User: The target is a NIPSNAP domain-containing protein from Actinomycetes: MSYRHQILRNLKFGTLADFVGAEKEKNALRIQAGLTPYAIWSPAFGGLHHLVLEAEFESMAAFEAEHLAAKAIDGIAALNARQLECVIEGTAQDRMQRLSLEAGQA

The starting binder is an antibody Fv: VH: EVQLVESGGGLVQPGGSLRLSCAASGFTFSDYYMNWVRQAPGKGLEWVGQIENKADGSTTHYAESVKGRFTISRDDSKNSLYLQMNSLKTEDTAVYYCARNAEMSFEGFDYWGQGTTVTVSS VL: DIVMTQTPLSLSVTPGQPASISCKSSQSLNVLFDRNFLNWVLQKPGQSPQRLIYEATNRDSGVPDRFSGSGSGTDFTLKISRVEAEDVGVYYCMQYLNSTTFGQGTKLEIK

Predicted complex (target, then binder):
Amino acid sequence: MSYRHQILRNLKFGTLADFVGAEKEKNALRIQAGLTPYAIWSPAFGGLHHLVLEAEFESMAAFEAEHLAAKAIDGIAALNARQLECVIEGTAQDRMQRLSLEAGQA
Amino acid sequence: EVQLVESGGGLVQPGGSLRLSCAASGFTFSDYYMNWVRQAPGKGLEWVGQIENKADGSTTHYAESVKGRFTISRDDSKNSLYLQMNSLKTEDTAVYYCARNAEMSFEGFDYWGQGTTVTVSS
Amino acid sequence: DIVMTQTPLSLSVTPGQPASISCKSSQSLNVLFDRNFLNWVLQKPGQSPQRLIYEATNRDSGVPDRFSGSGSGTDFTLKISRVEAEDVGVYYCMQYLNSTTFGQGTKLEIK
Repeated sequence: MSYRHQILRNLKFGTLADFVGAEKEKNALRIQAGLTPYAIWSPAFGGLHHLVLEAEFESMAAFEAEHLAAKAIDGIAALNARQLECVIEGTAQDRMQRLSLEAGQA
Repeated sequence: EVQLVESGGGLVQPGGSLRLSCAASGFTFSDYYMNWVRQAPGKGLEWVGQIENKADGSTTHYAESVKGRFTISRDDSKNSLYLQMNSLKTEDTAVYYCARNAEMSFEGFDYWGQGTTVTVSS
Repeated sequence: DIVMTQTPLSLSVTPGQPASISCKSSQSLNVLFDRNFLNWVLQKPGQSPQRLIYEATNRDSGVPDRFSGSGSGTDFTLKISRVEAEDVGVYYCMQYLNSTTFGQGTKLEIK
């Protein structure tokens, strides 16, 4: 895995369960379609409403192919809309990063 | 040693305003989420609201019973938490505590102040 | 808001005997991260609240091992294996998954 996609979301207070529930449903659909599921990372320090969703891909091309395939899955658009209702307006961020050095390499 | 010391309580008429302070010491105040909790005479504890730490933008959250009337703020340079209470009602009569969230998000509230008393009465 | 319900609201115990306090939440407190977002808090007479238990089962530093928390999801229990005079006060369960809400409190007295 040489690329990491991170989805940073600041959630409206009280919507954590709804957002995470929708992401779990999306992951079930991704797995069924042979696509990469996203890990859910919550803060170990501070509050619980600042999440990072994360998945890794072999290349940018692999990411783009999976992104298109995921958009075509029945039900994904509705789940995305449910999650949008949980997000504090104007705070959504995405990051794409390339691995430069693996843990344990000198 | 972690210390939280509330002040600013007193007697106020319904419809009045009052500002409470919580002086913090013994920790890096700007790193912590802070809360106000109140206890009406002879009653249980009621959460009033929370302010997030500096890194998370000091965003505030309120119980429905005080939303629109109370404002939580912090001054990290003075290690101080504030509660501005407006349009006070007799049901706001309580001891008000400040409470710190533990550093770990899953550990709840780890330190409480001694409280300051607010009495709303004609 | 998540409603927290404690039973009993009052408990009178002979020294050396066990005590048990129940707390039930209107929503699961562990469904998101396999962690129960629940404190047990003690308010001794004339004092501020103090944390006893975090994550439903973990004793805070300095809390005697006669205190134990158990349960998961919506049903939680605080047990004191042998009640001592210093244990008197009001015990609250408290959730911190969403906003924060407290149970009504359980007053523990010595017979």

How does it sit on the target?

Expert: Nothing here has been made or assayed; the structures and binding effects are all predictions. HC and LC mark the binder's heavy and light chains, each numbered sequentially.

HC Glu103, Met104 and Ser105, in CDR-H3, lie along the target's Pro43 to Leu48 loop. HC Tyr33, Glu52 and Asp56 gather near target His50, while HC Trp47, HC His61 and LC Ser99 surround target Phe13. CDR-L1 reaches the target helix bearing Val20 and Lys24.

User: What happens with aspartate in place of HC Ser105?

Expert: The serine hydrogen-bonds to the target backbone at Pro43 and Ala44 and rests against Leu48. This variant ranks far worse and is dropped. No reliable pose emerges, but a charge may be poorly tolerated so close to backbone carbonyls.

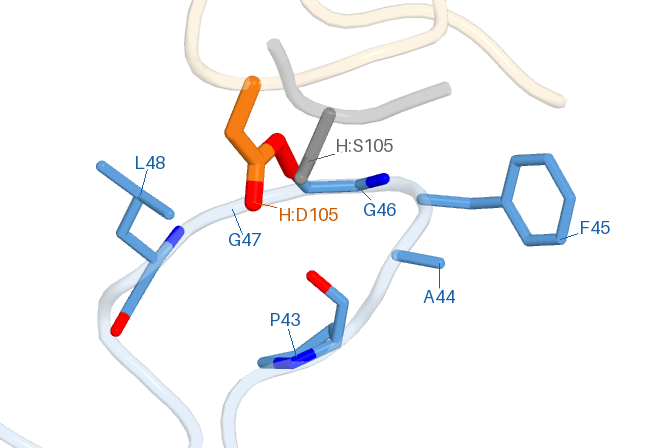
Aspartate (orange) in place of HC Ser105 (gray), with target Pro43 to Leu48 (blue). Only one of the repeated predictions is pictured each time, with dashes for its possible hydrogen bonds; only those that persist from model to model count as bonds in the text.

User: And aspartate in place of LC Asn98?

Expert: The asparagine touches target Gly14. The ranking hardly moves, so the parent sequence stays. Aspartate hydrogen-bonds to the target backbone at Gly14, Thr15 and Leu16, a gain perhaps offset by the cost of burying its charge.

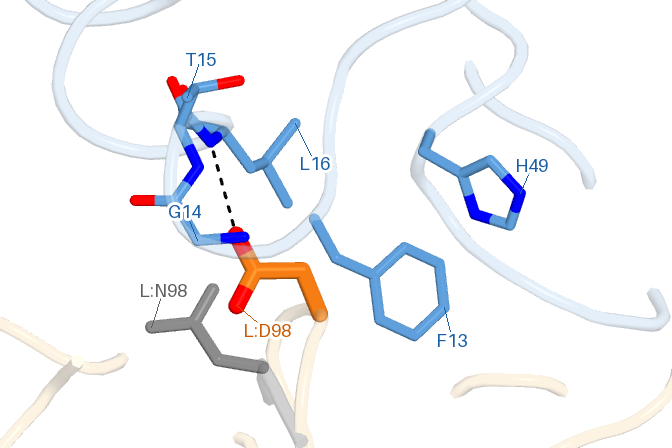
Aspartate in place of LC Asn98, with target Phe13 to Leu16 and His49.

User: What about glutamine in place of HC Tyr33?

Expert: The tyrosine covers target Gly46 and Gly47, hydrogen-bonding to the Gly47 backbone and His50. The variant ranks about level and is not kept. Glutamine bonds to the target's Gly46 backbone while HC Asp56 takes over the Gly47 bond, which may compensate for the missing ring.

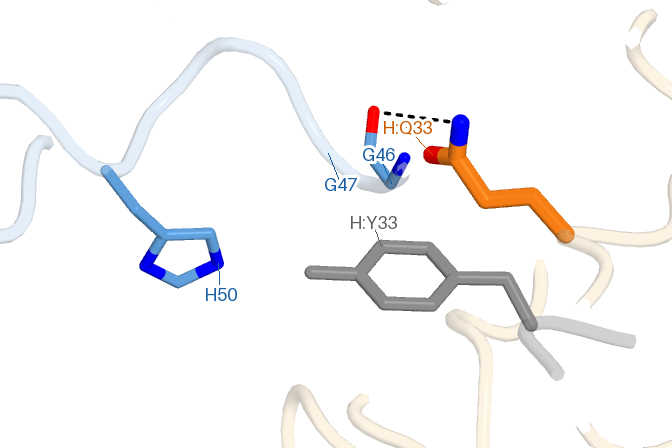
Glutamine in place of HC Tyr33, with target Gly46, Gly47 and His50.

User: Methionine in place of HC Glu103, with tryptophan in place of HC Met104?

Expert: Both original residues lean on target Phe45, and HC Glu103 shares a backbone hydrogen bond with target Gly46. The pair performs much like the parent sequence, which stands. Those contacts persist, and tryptophan also reaches target Ala44, so extra bulk seems to add little.

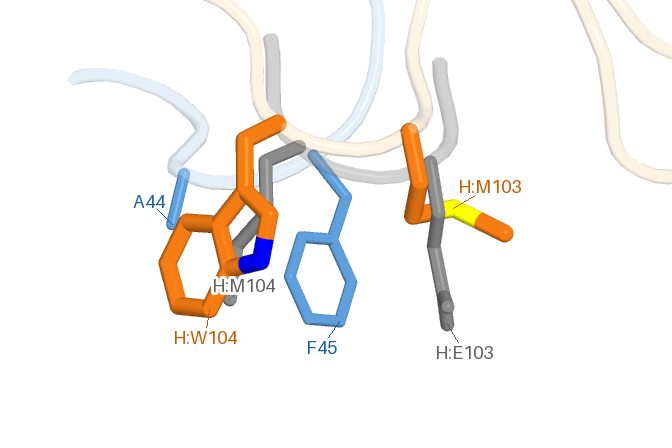
Methionine and tryptophan in place of HC Glu103 and Met104, with target Ala44 and Phe45.

User: What does lysine in place of HC Glu103 do?

Expert: The glutamate meets target Phe45 and Gly46, as before. This variant ranks better and becomes the parent sequence. Lysine makes the same contacts, so they don't explain the gain; the reversed charge may suit the surroundings.

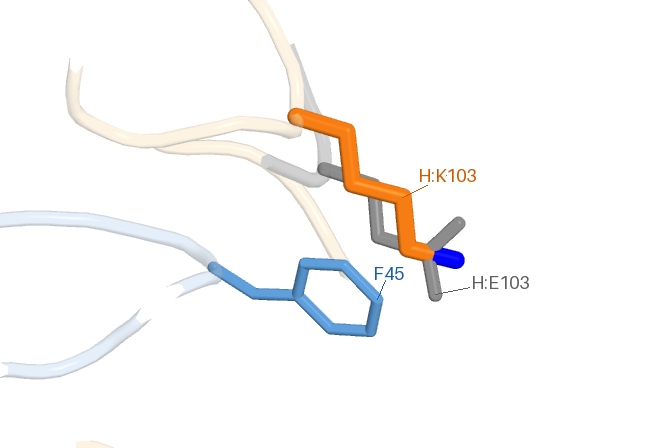
Lysine in place of HC Glu103, beside target Phe45.

User: Tryptophan in place of HC Tyr33, plus isoleucine in place of HC Ser105?

Expert: Both original residues bond to the target backbone, tyrosine at Gly47 and serine at Pro43 and Ala44. The variant underperforms severely in silico and is discarded. It has no dependable pose. Larger side chains may crowd the loop, though neither replacement can be blamed alone.

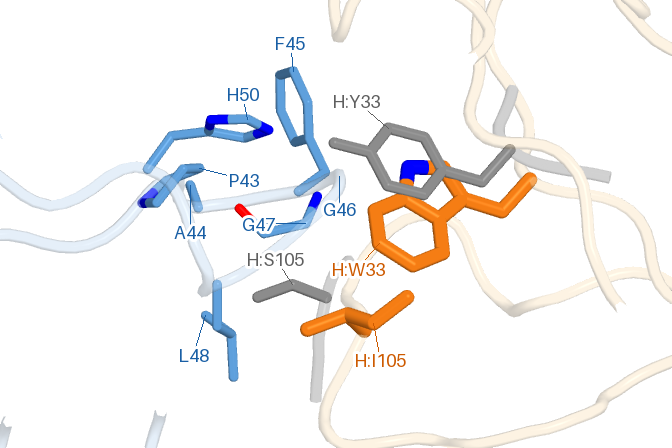
Tryptophan and isoleucine in place of HC Tyr33 and Ser105, with target Pro43 to Leu48 and His50.

User: How about asparagine in place of HC Lys103?

Expert: The lysine lies against target Phe45, its backbone bonded to Gly46. Asparagine ranks worse, so lysine stays. Both contacts survive, suggesting that lysine's charge or length matters.

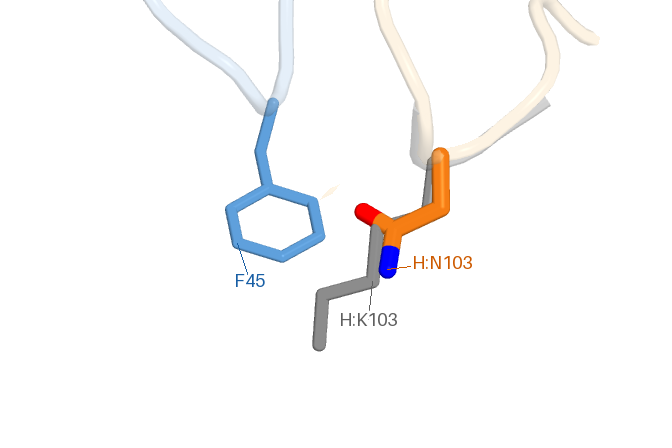
Asparagine in place of HC Lys103, beside target Phe45.

User: Isoleucine in place of HC Tyr33, and lysine in place of HC Glu52?

Expert: The tyrosine sits over target Gly46 and Gly47, and the glutamate hydrogen-bonds to target His50. The result is roughly a tie, and neither replacement is kept. Isoleucine touches target Gly46, while lysine only grazes Phe13, Gly47 and His49. New contacts elsewhere may compensate, including HC Asp56 bonding to the target's Gly47 backbone.

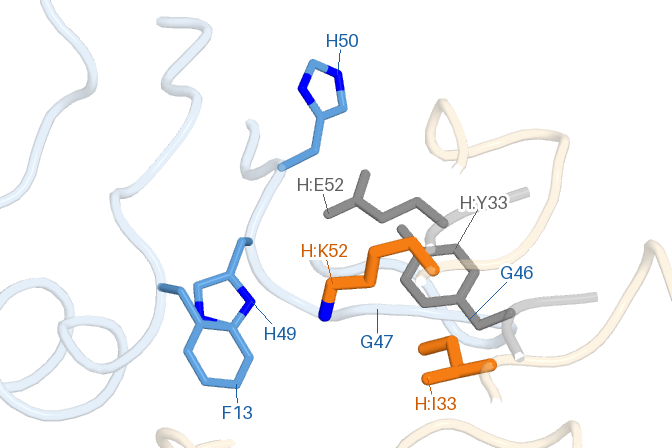
Isoleucine and lysine in place of HC Tyr33 and Glu52, with target Phe13, Gly46, Gly47, His49 and His50.

User: And phenylalanine in place of HC Met104?

Expert: The methionine contacts target Phe45. With the ranking essentially unchanged, the parent sequence stands. Phenylalanine meets the same residue, and an aromatic ring apparently offers no advantage.

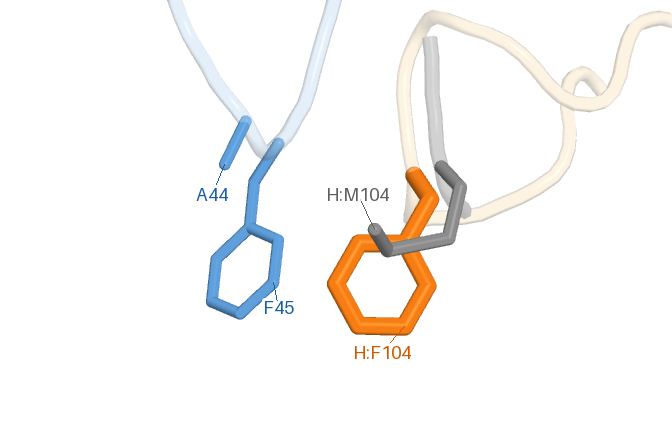
Phenylalanine in place of HC Met104, with target Ala44 and Phe45.

User: Methionine in place of LC Phe37, together with aspartate in place of LC Asn98?

Expert: The phenylalanine rests on target Leu48, the asparagine on target Gly14. This variant outperforms the parent sequence in silico, and both replacements carry forward. Methionine keeps the Leu48 contact, and aspartate adds a hydrogen bond to target His49. Aspartate alone is neutral in the starting design, so the gain may come from the flexible methionine or from the combination.

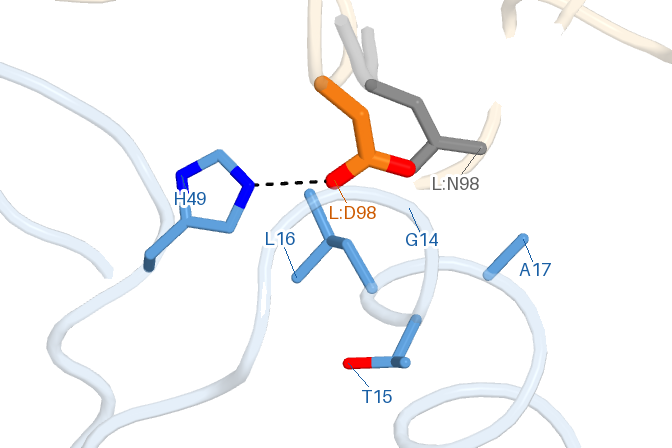
Aspartate in place of LC Asn98, with target Gly14 to Ala17 and His49.

User: What about tyrosine in place of LC Asp98?

Expert: The aspartate touches target Gly14 and bonds to His49. Tyrosine ranks far worse and is dropped. It still meets Gly14 but loses the bond, while HC Trp47 parts from target Phe13 and LC Val31 from target Val20 and Lys24. The large ring probably shifts the binder.

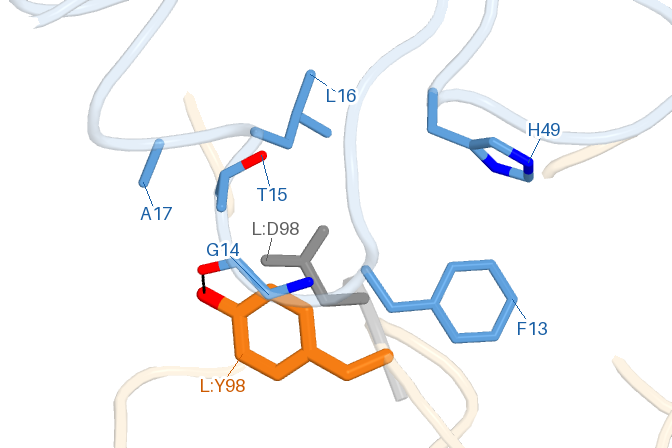
Tyrosine in place of LC Asp98, with target Phe13 to Ala17 and His49.

User: Asparagine in place of LC Asp98, with threonine in place of LC Ser99?

Expert: The aspartate engages target Gly14 and His49, and the serine touches target Phe13. The pair underperforms in silico, leaving the parent sequence intact. The Gly14 and Phe13 contacts remain, but the His49 bond disappears. That is a plausible cause, although threonine may contribute.

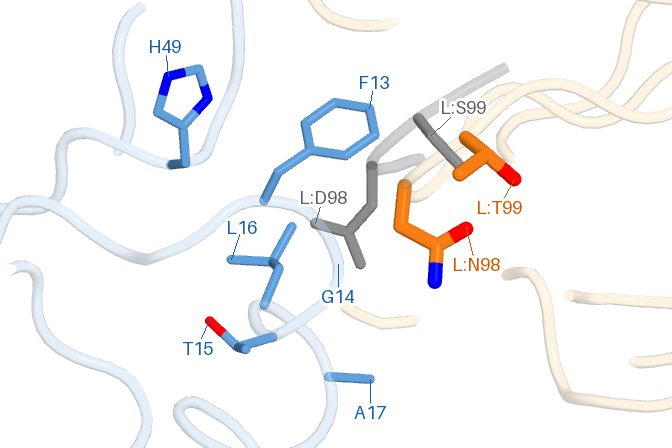
Asparagine and threonine in place of LC Asp98 and Ser99, with target Phe13 to Ala17 and His49.

User: What does proline in place of HC Lys103 do?

Expert: The lysine contacts target Phe45 and pairs its backbone with Gly46. The variant ranks worse and is set aside. Proline still touches Phe45, but the backbone bond is gone, likely because proline lacks an amide hydrogen and constrains the loop.

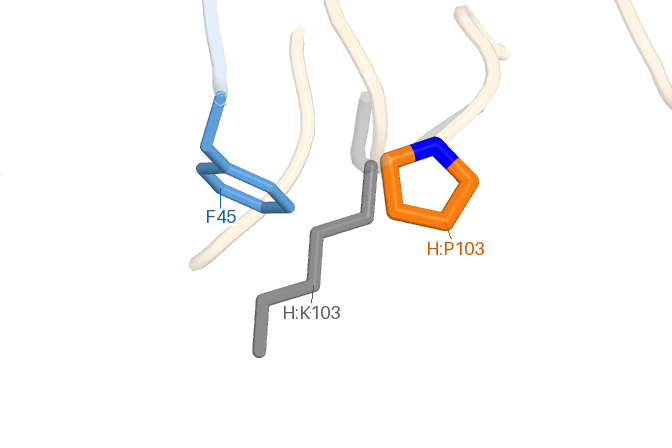
Proline in place of HC Lys103, beside target Phe45.

User: And phenylalanine in place of HC Tyr33?

Expert: The tyrosine covers target Gly46 and Gly47 and bonds to the latter's backbone. Phenylalanine underperforms in silico, so tyrosine remains. The ring keeps both contacts but has no hydroxyl to make the bond. HC Asp56 doesn't step in as it does with glutamine or isoleucine here, which may explain the difference.

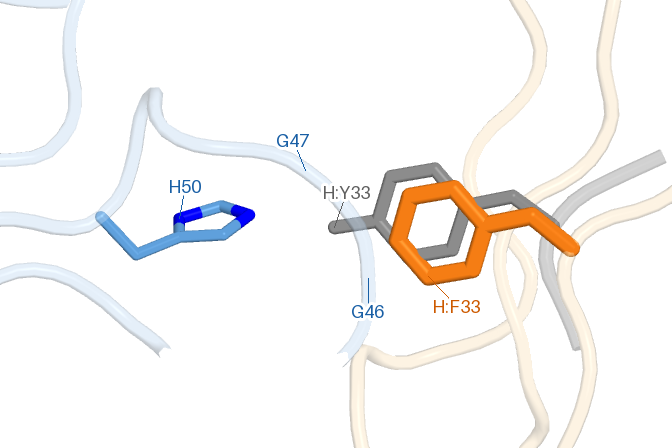
Phenylalanine in place of HC Tyr33, with target Gly46, Gly47 and His50.

User: How about phenylalanine in place of HC Ser105?

Expert: The serine bonds to the target backbone at Pro43 and Ala44 and touches Gly47 and Leu48. This replacement ranks worse and is not adopted. Phenylalanine lies on target Gly46 and Gly47 without those bonds, and LC Asp98 loses its bond to target His49. The site seems to need something small.

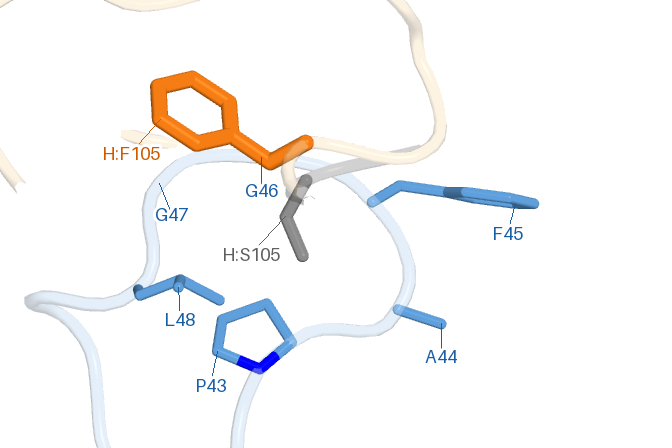
Phenylalanine in place of HC Ser105, with target Pro43 to Leu48.

User: What happens with isoleucine in place of LC Val31?

Expert: The valine touches target Ala17 and Val20, and its backbone bonds to Lys24. Isoleucine ranks better and joins the parent sequence. It keeps only the Ala17 contact, but LC Leu32 now meets target Leu48, LC Leu97 target Leu16, and HC Glu52 rests against target His50. The benefit may come from a subtle resettling of the interface.

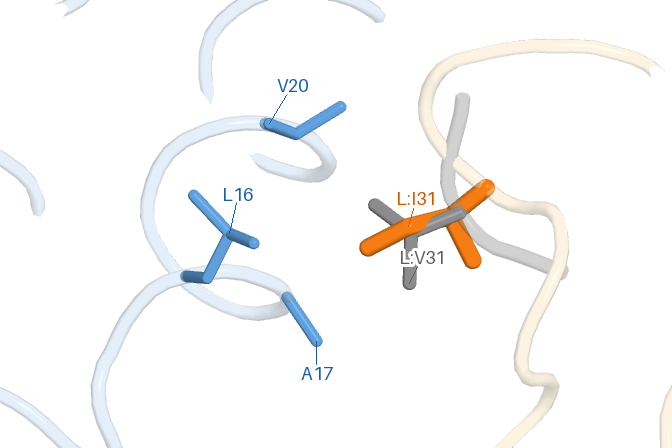
Isoleucine in place of LC Val31, with target Leu16, Ala17 and Val20.

User: And proline in place of HC Lys103 in this parent sequence?

Expert: The lysine still holds target Phe45 and the Gly46 backbone. Proline underperforms in silico here too and is dropped. It only brushes target Ala44, Phe45 and Gly46, and HC Asp56 leaves target His50. The missing backbone bond is again a likely cause.

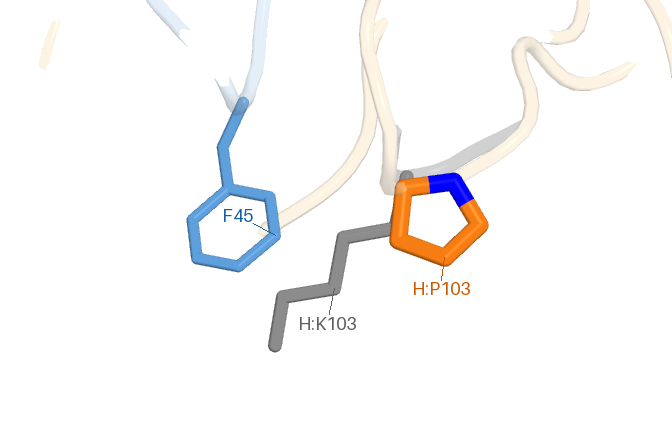
Proline in place of HC Lys103, next to target Phe45.

User: Which design comes out best overall?

Expert: It has lysine in place of HC Glu103, isoleucine in place of LC Val31, methionine in place of LC Phe37 and aspartate in place of LC Asn98. It ranks far better than the start, with moderate confidence in its predicted interface.

Its sequence is: VH: EVQLVESGGGLVQPGGSLRLSCAASGFTFSDYYMNWVRQAPGKGLEWVGQIENKADGSTTHYAESVKGRFTISRDDSKNSLYLQMNSLKTEDTAVYYCARNAKMSFEGFDYWGQGTTVTVSS VL: DIVMTQTPLSLSVTPGQPASISCKSSQSLNILFDRNMLNWVLQKPGQSPQRLIYEATNRDSGVPDRFSGSGSGTDFTLKISRVEAEDVGVYYCMQYLDSTTFGQGTKLEIK

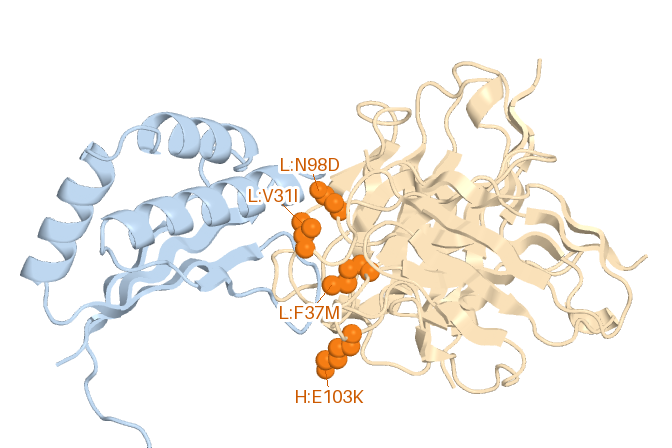
The final complex, with the target pale blue, the binder pale orange and side chains that differ from the start as orange spheres.

User: What does this target want from a binder?

Expert: The predictions favor hydrogen bonds to the backbone of two target loops. Along Pro43 to Gly47, that means a small, uncharged serine at HC 105, a backbone free to bond at HC 103, preferably with lysine, and a partner for target Gly47 such as HC Tyr33. At target Gly14 to Leu16 and nearby His49, they favor a compact aspartate at LC 98, at least alongside LC Met37.

Hydrophobic contacts complete the modelled interface: LC Ile31, Leu32 and Leu97 on the target helix, LC Met37 on target Leu48, and HC Met104 on target Phe45, where aromatic replacements bring no evident gain. HC Trp47 and His61 flank target Phe13, though no variant probes them.

The predictions argue against bulk or negative charge at HC 105, proline or asparagine at HC 103, a large ring at LC 98, and removing the HC Tyr33 hydroxyl with nothing to take over its bond.